# Editing a minibinder against Nrp

The starting design was a 77-residue minibinder that rested two helices and the loop between them against Nrp from Lacticaseibacillus. All structures and outcomes here were computed, not measured.

Target sequence: MIKLYTSGSSKSSREARAWLEANGLPFQEISLSKQGISKEQILELLARSEDGVDSLVSRRSKAFQALDIDFDALSLKQAVDLLAEKPAILRRPIIVDERRLLFGFNQDSVRVFLPREVRRQKLWTALLNTSSV

Starting design: PDRIERRLLIDGVWHDVVIERRGDGVLITAIAAGRPPVRYEAPRETREAYDLSDDPEYLPVLLGFVRQFVARERRRQ

Structure prediction before any mutation:
């Protein structure tokens, strides 16, 4: 089951939602502003993250800068607790399933969520549409 | 603990995985029948999850890092 963590009406959140719907992919949407995020959900994201807790944070966001903290000095437990308390500092949107985690919306990157056979068909179509030289 | 041993199913193949303390990080060794061993000194984030492995909530984070790394290395082979 795909989970989509969104921030209200942001363009990238709308694009991600529309892409999943257009491809008939079942998903659960979680609004960070309305529903927040639990410690358990953050640990699920970390279990799929290749770059650890630092990759979950939007350091350029107003919410993060307003904290005025040294995030790099936090332990992993302190960072997880902070993310659950202040989910506005998370990168968004987040698209995650049992194996994969992506941030933001990029039409090429999100294709990893398509079933393998659909991806193979789209590759064949792309190869056929490129002219031989 | 200085050493964690687990049997993990990774991309449909059972691996015997050992995770050990090594300096500022951890050494990960993964062995599957009929395949070359995978060895890797993992980054600090894996080290922190390893230090919290006495907390059962954080062990899946550590094993998640390990599972994803081993799967990626196997795809390169």
């Amino acid at each position: 089951m795909i989970k989509l963590y969104t921030s209200g009406s942001s363009k990238s959140s709308r694009e991600a939602r529309a892409w999943l719907e257009a491809n008939g992919l079942p998903f659960q949407e979680i609004s960070l502003s309305k529903q927040g995020i639990s410690k358990e959900q953050i640990l699920e994201l970390l279990a799929r993250s290749e770059d650890g807790v630092d990759s979950l944070v939007s350091r350029r966001s107003k919410a993060f800068q307003a904290l005025d903290i040294d995030f790099d000095a936090l332990s992993l437990k302190q960072a997880v607790d902070l993310l659950a308390e202040k989910p506005a500092i998370l990168r968004r949107p987040i698209i995650v399933d049992e194996r994969r985690l992506l941030f933001g919306f990029n039409q090429d990157s999100v294709r990893v969520f398509l079933p393998r056979e659909v991806r193979r068909q789209k590759l064949w179509t792309a190869l056929l549409n490129t002219s031989s030289v | 603990p200085d050493r964690i041993e687990r049997r993990l199913l990774i991309d449909g193949v059972w691996h015997d995985v050992v995770i050990e303390r090594r300096g500022d990080g951890v050494l990960i060794t993964a062995i599957a029948a009929g395949r070359p061993p995978v060895r890797y000194e993992a980054p600090r984030e894996t080290r922190e999850a390893y230090d919290l492995s006495d907390d059962p909530e954080y062990l899946p984070v550590l094993l998640g890092f390990v599972r994803q790394f081993v799967a990626r290395e196997r795809r390169r082979q």

From the binder's first helix, E48 and L52 lay against target L76, while E57 in the loop formed a salt bridge with target K39. Along the second helix, Y58 nestled among target K39, L43, L76 and K77, and V61 met target L43 and L46. Further along, Q68 hydrogen-bonded to the target backbone at A47 and R48 and leaned on target E50.

Edits always refer to binder residues. Each mutant was made from, and compared with, the best design so far, called the parent.

## G64V/Q68D

For G64V/Q68D, the predicted binding verdict was unfavorable. G64 had grazed target A47, Q68 had bonded to the backbone there, and the mutant could not be placed reliably. Valine may have crowded the helix, or target E50 may have repelled the aspartate.

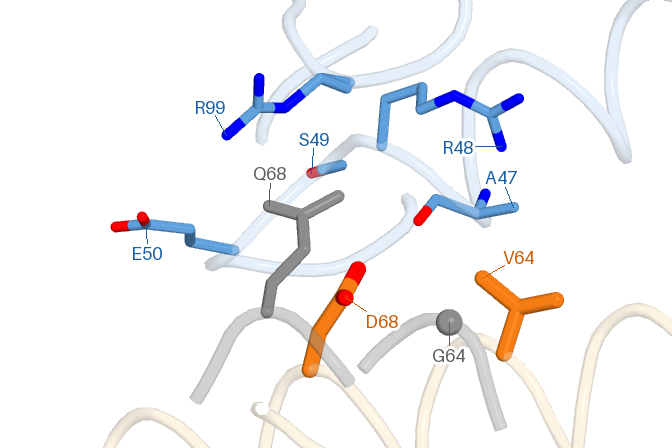
G64V and Q68D near target A47, R48 and E50, with old side chains gray, new ones orange and target residues blue. These views use one predicted model apiece and draw its polar contacts as dashes; the text goes by what most predictions agree on, which may be fewer bonds.

## Y58Q/F65L

Mutant Y58Q/F65L, modelled against the target, lost affinity. Its docking was uncertain. F65 had made no steady contact, so the likelier cause was removing the Y58 ring from target L43 and L76.

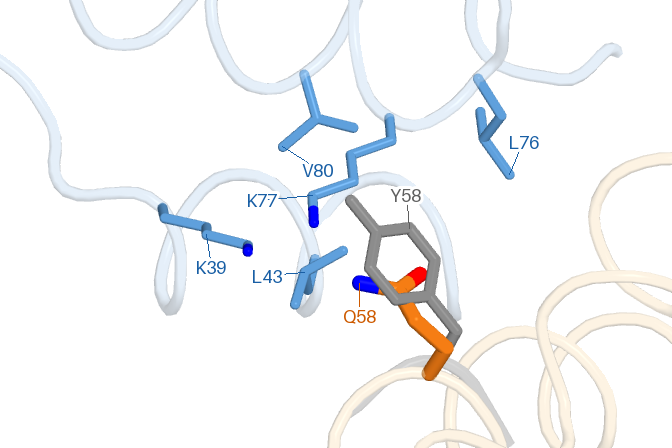
Y58Q overlaid on the parent's pose, among target K39, L43, L76 and K77.

## E57D/Y58E

Introducing E57D/Y58E brought a decline in predicted binding. No dependable complex emerged. The shorter aspartate may have reached target K39 less easily, while glutamate put a charge where tyrosine had covered leucines.

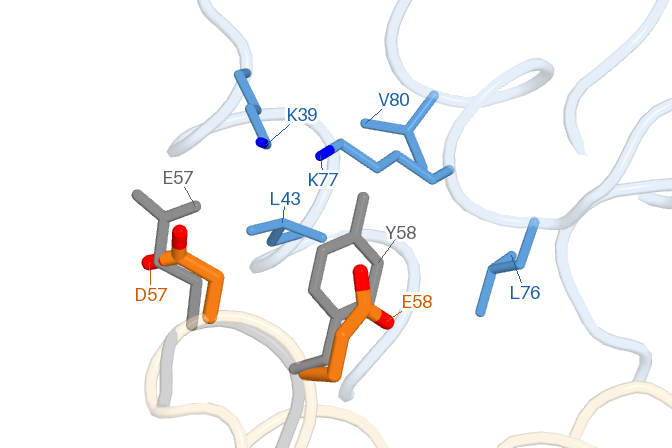
E57D and Y58E overlaid on the parent's pose, near target K39, L43 and L76.

## P60E

With P60E in place, computed binding was weaker than the parent's. The proline had only brushed target A47, so contacts did not explain why the mutant's placement became uncertain. Proline's rigidity may have helped shape the second helix.

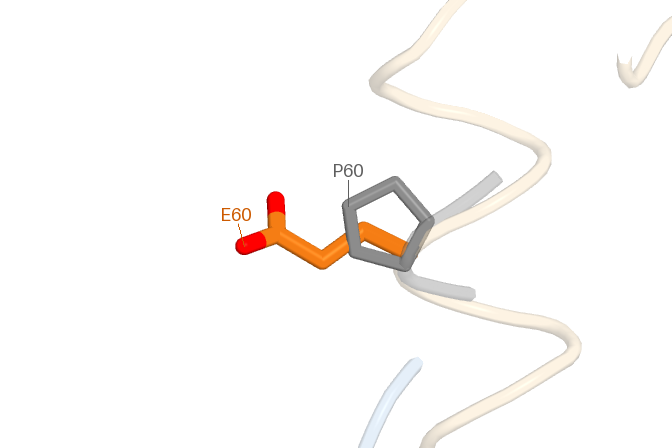
P60E overlaid on the parent's pose, with no target residue close enough to draw.

## Y58R

With Y58R, the binder was predicted to rank below the parent. It found no convincing fit. Arginine is long but lacks an aromatic ring, and its charge probably sat poorly between target K39 and K77.

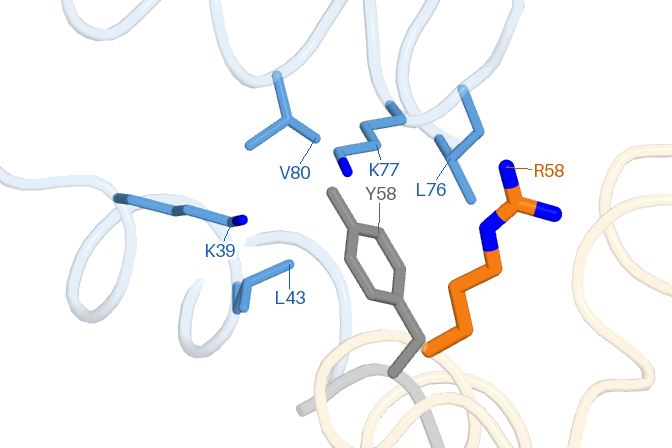
Y58R overlaid on the parent's pose, among target K39, L43, L76 and K77.

## Q68I

The computed verdict on Q68I was unfavorable. Isoleucine's side chain cannot make the hydrogen bonds that glutamine had offered the backbone of target A47 and R48, which may explain why the binder had no settled position.

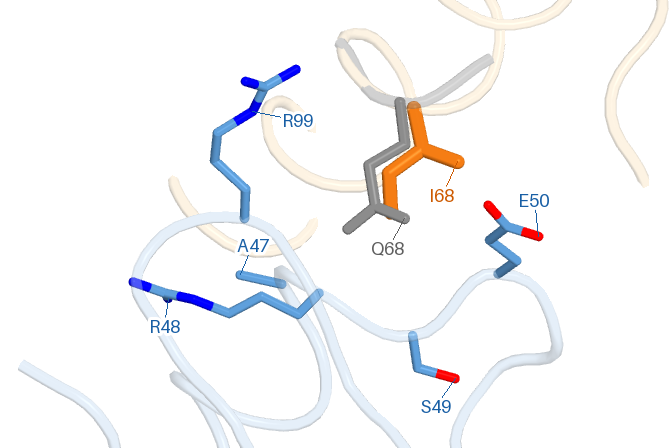
Q68I overlaid on the parent's pose, beside target A47, R48 and E50.

## E48Q/F65Q

Mutant E48Q/F65Q showed a gain in predicted affinity and became the parent. Position 48 gave up its packing against target L76 for glancing contact with target G52, D54 and D72. Q65 lightly touched target L46, A47, S49 and G52, where phenylalanine had made no lasting contact. Shedding a negative charge near aspartates and adding a polar amide at 65 could each have helped, but this mutant did not separate them.

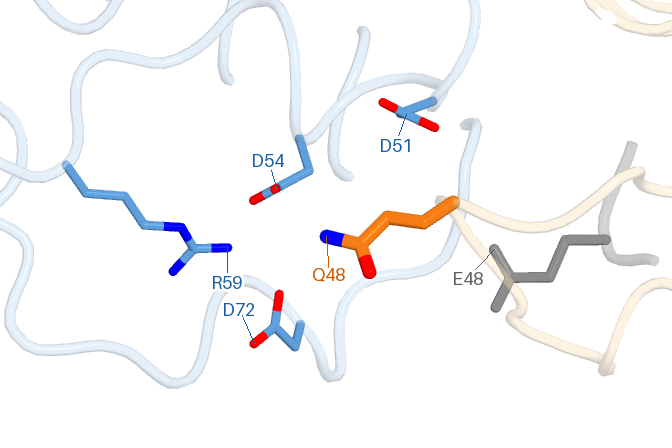
E48Q near target D51, D54 and D72, with the old binder overlaid on the new pose.

## Q68R

Introducing Q68R lowered modelled binding. Arginine lay against target R48 and E50 just as glutamine had in this parent, and binder Y58 even gained contact with target V80. The contacts did not account for the loss.

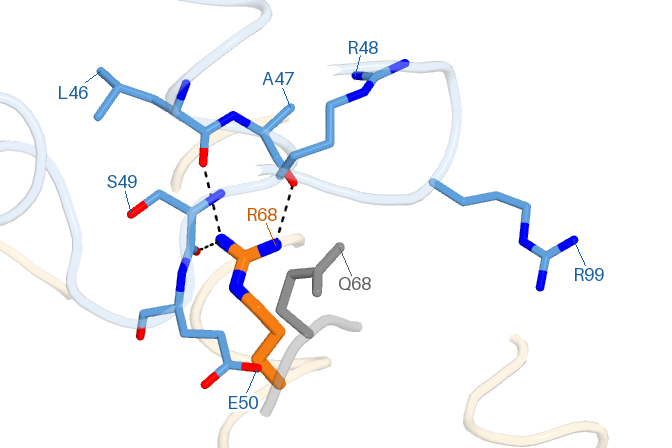
Q68R beside target R48, E50 and R99.

## R47K/Y58G

With R47K/Y58G in place, predicted binding was far weaker than the parent's. The complex was no longer well defined. R47K conserved the charge of a residue that only skimmed the target, so suspicion fell on Y58G, which removed a well-packed ring and put flexible glycine in a helix.

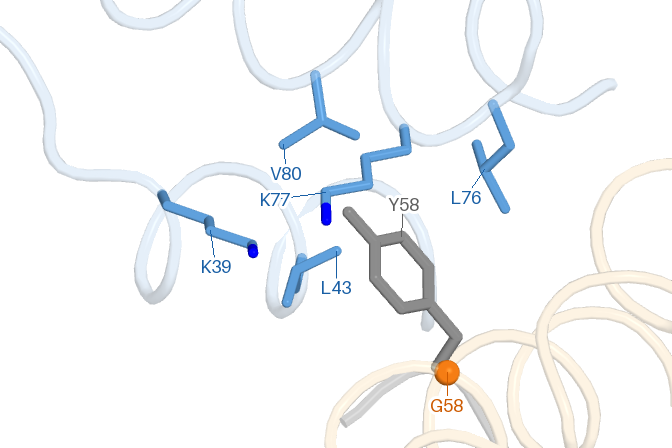
Y58G overlaid on the parent's pose, among target K39, L43, L76 and K77.

## G64L

With G64L, the design ranked below the parent in expected binding. Leucine made fuller contact with target A47, but binder Q68 lost target R48, and binder R72 lost its packing and salt bridge with target E50. The added bulk seemed to cost more further along the helix than it earned locally.

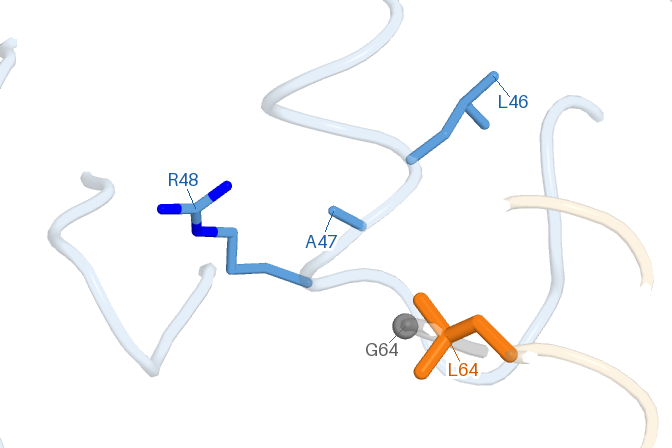
G64L beside target L46, A47 and R48.

## E57V/V61K

For E57V/V61K, the predicted verdict was strongly unfavorable. No trustworthy arrangement remained. Valine could not keep the salt bridge to target K39, and lysine brought a charge to the greasy surface of target L43 and L46. Either could have done the damage.

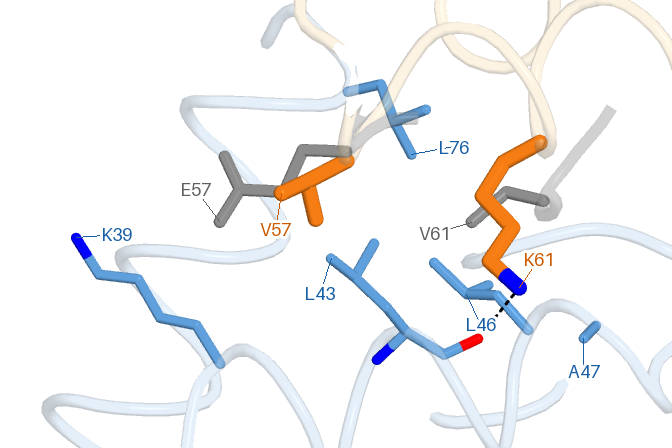
E57V and V61K near target K39, L43 and L46.

## G64I

Mutant G64I showed a large loss in computed affinity. Unlike the leucine mutant, it could not be docked with confidence. Isoleucine branches right beside the backbone, which may have been especially awkward so close to target A47.

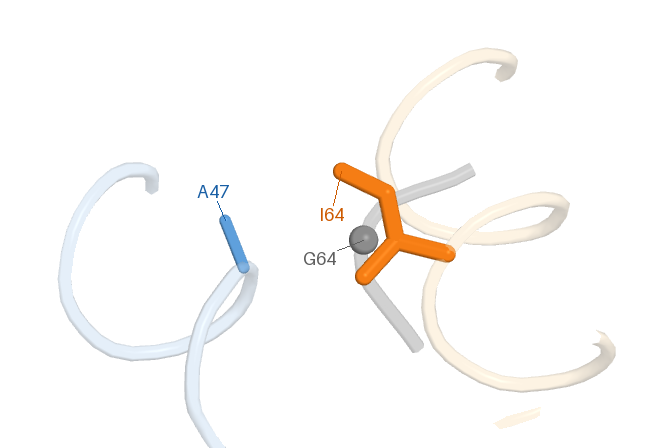
G64I beside target A47.

## Y58A/R75M

Introducing Y58A/R75M produced a steep decline in predicted binding. The binder's position was left unresolved. R75 had lacked a steady partner, so the more plausible cause was alanine's inability to span target L43, L76 and K77 as tyrosine had.

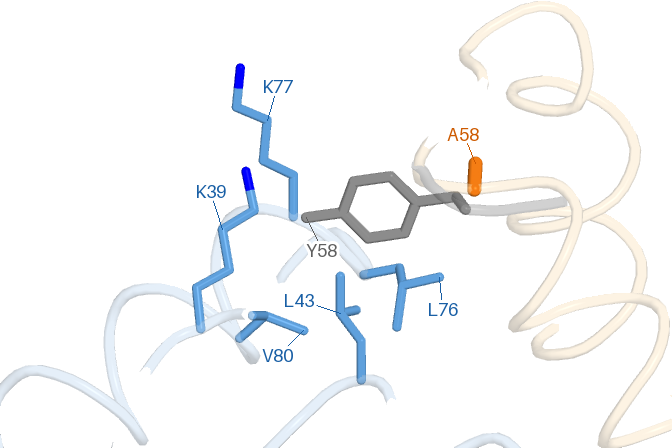
Y58A overlaid on the parent's pose, among target L43, L76 and K77.

## Q65F

With Q65F in place, modelled binding was weaker than the parent's. Glutamine's light contacts around target L46 and A47 gave way to a faint touch on target E50. Binder Q68 gained a hydrogen bond to that glutamate's backbone, while binder R72 stopped packing against it. Because this reversal kept Q48, it showed that Q65 contributed in its own right.

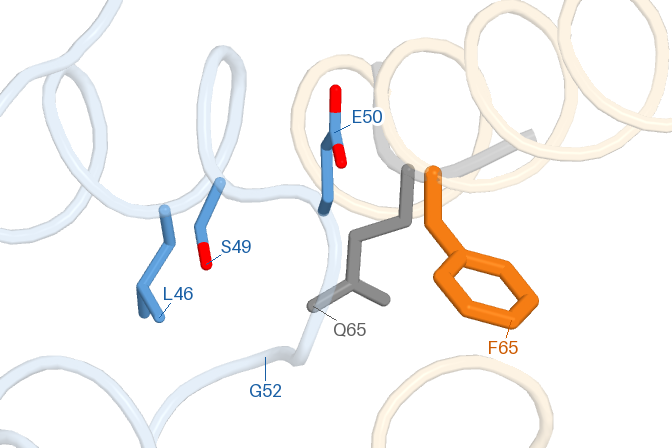
Q65F near target L46, S49, E50 and G52.

## R47L/G64Y

With R47L/G64Y, the binder was predicted to rank far below the parent. It had no clear docking mode. Both original residues had barely reached the target, but a bulky tyrosine facing target A47 fitted the suspected crowding at 64.

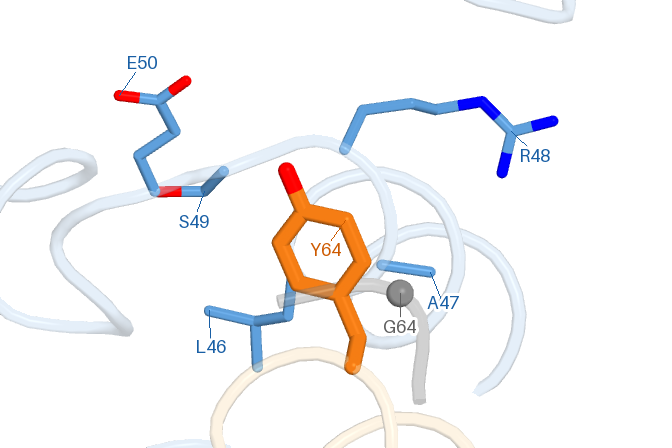
G64Y near target L46, A47 and R48.

## E57Y/Q68D

The computed verdict on E57Y/Q68D was heavily unfavorable. The mutant lacked a reliable placement. Tyrosine removed the charge paired with target K39, and aspartate shortened the side chain lying along target R48 and E50, so both edits were plausible causes.

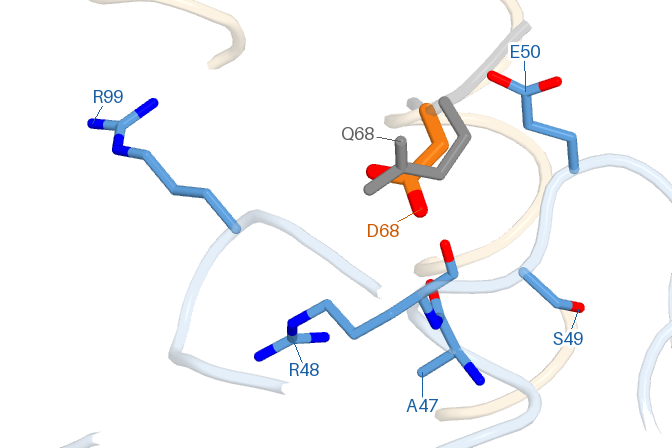
Q68D beside target R48, E50 and R99.

## R47W/Q68F

Mutant R47W/Q68F, modelled against the target, suffered a large drop in affinity. How it would sit was unclear. Tryptophan may have been too bulky near target D72, L74 and L76, or phenylalanine ill suited to the charged pair of target R48 and E50.

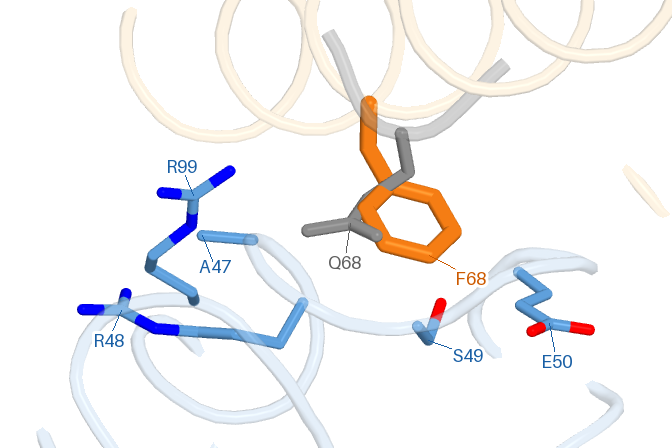
Q68F beside target R48, E50 and R99.

## E45F

Introducing E45F gave a large improvement in predicted binding, and this mutant became the parent. Glutamate had made no steady contact, whereas phenylalanine lay against target D51 and G52. Glycine leaves the backbone exposed, which probably offered the ring a flat resting place, and removing an acid near target D51 may also have helped.

The binder shifted as well. Its L52 gained packing against target L76 and K77, and the backbone of Q65 hydrogen-bonded to that of target A47, although Y58 drew away from target K39.

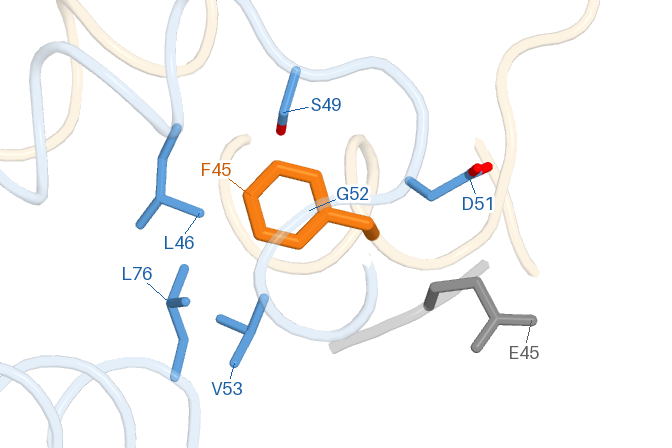
E45F near target D51, G52 and V53, with the old binder overlaid on the new pose.

## E57G/Q68R

With E57G/Q68R in place, expected binding was weaker than the parent's. Arginine kept glutamine's hydrogen bond to the backbone of target R99 and added others at target A47 and R48. However, glycine forfeited the salt bridge to target K39, binder F45 lost target D51, and binder Q65 lost its hold on target A47. The new bonds apparently did not repay those losses.

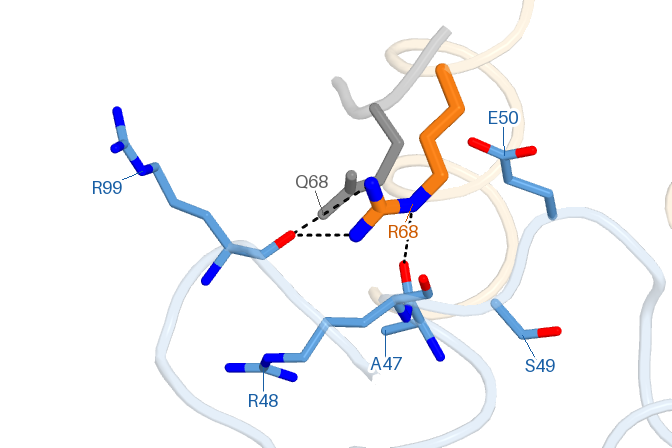
Q68R beside target A47, R48, E50 and R99.

## The best design

The best design was E45F/E48Q/F65Q, predicted to bind far better than the starting design, with a confidently modelled interface.

Final sequence: PDRIERRLLIDGVWHDVVIERRGDGVLITAIAAGRPPVRYEAPRFTRQAYDLSDDPEYLPVLLGQVRQFVARERRRQ

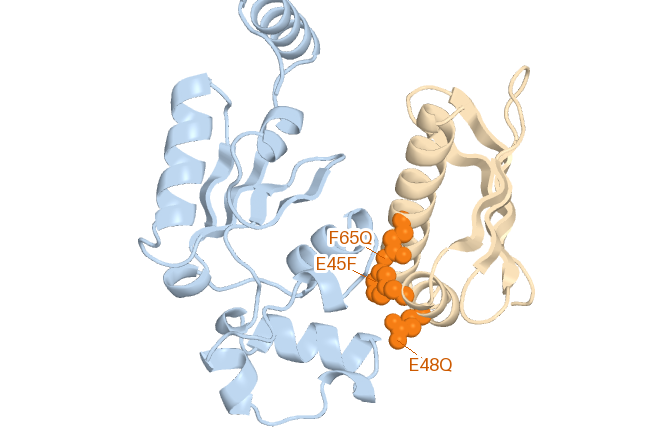
The whole final complex, with the target pale blue, the binder pale orange and the side chains changed by E45F/E48Q/F65Q as orange spheres.

## What Nrp wants from a binder

The predictions favored a hydrophobic center, with binder L52, Y58 and V61 covering target L43, L46, L76 and K77, and Q48 also resting on target L76. Tyrosine seemed especially valuable at 58, since every mutant replacing it fared worse, though only Y58R tested that position alone. Around this center, opposite charges paired up: binder D55 with target K77, E57 with target K39, and R72 with target E50, which binder F69 also touched. Binder R75 remained near target R99, a possible source of repulsion.

The gains were associated with an aromatic ring at 45, over target D51 and G52, and glutamine at 65, which ended up hydrogen-bonded to the backbone of target L46. Glutamine was also preferred at 68, where it reached the backbone of target R99. The predictions argued against adding bulk at G64, replacing P60 with glutamate, losing the acid at 57, putting charge at 58 or 61, or making 68 hydrophobic or charged, although the evidence at 57 and 61 came only from paired edits.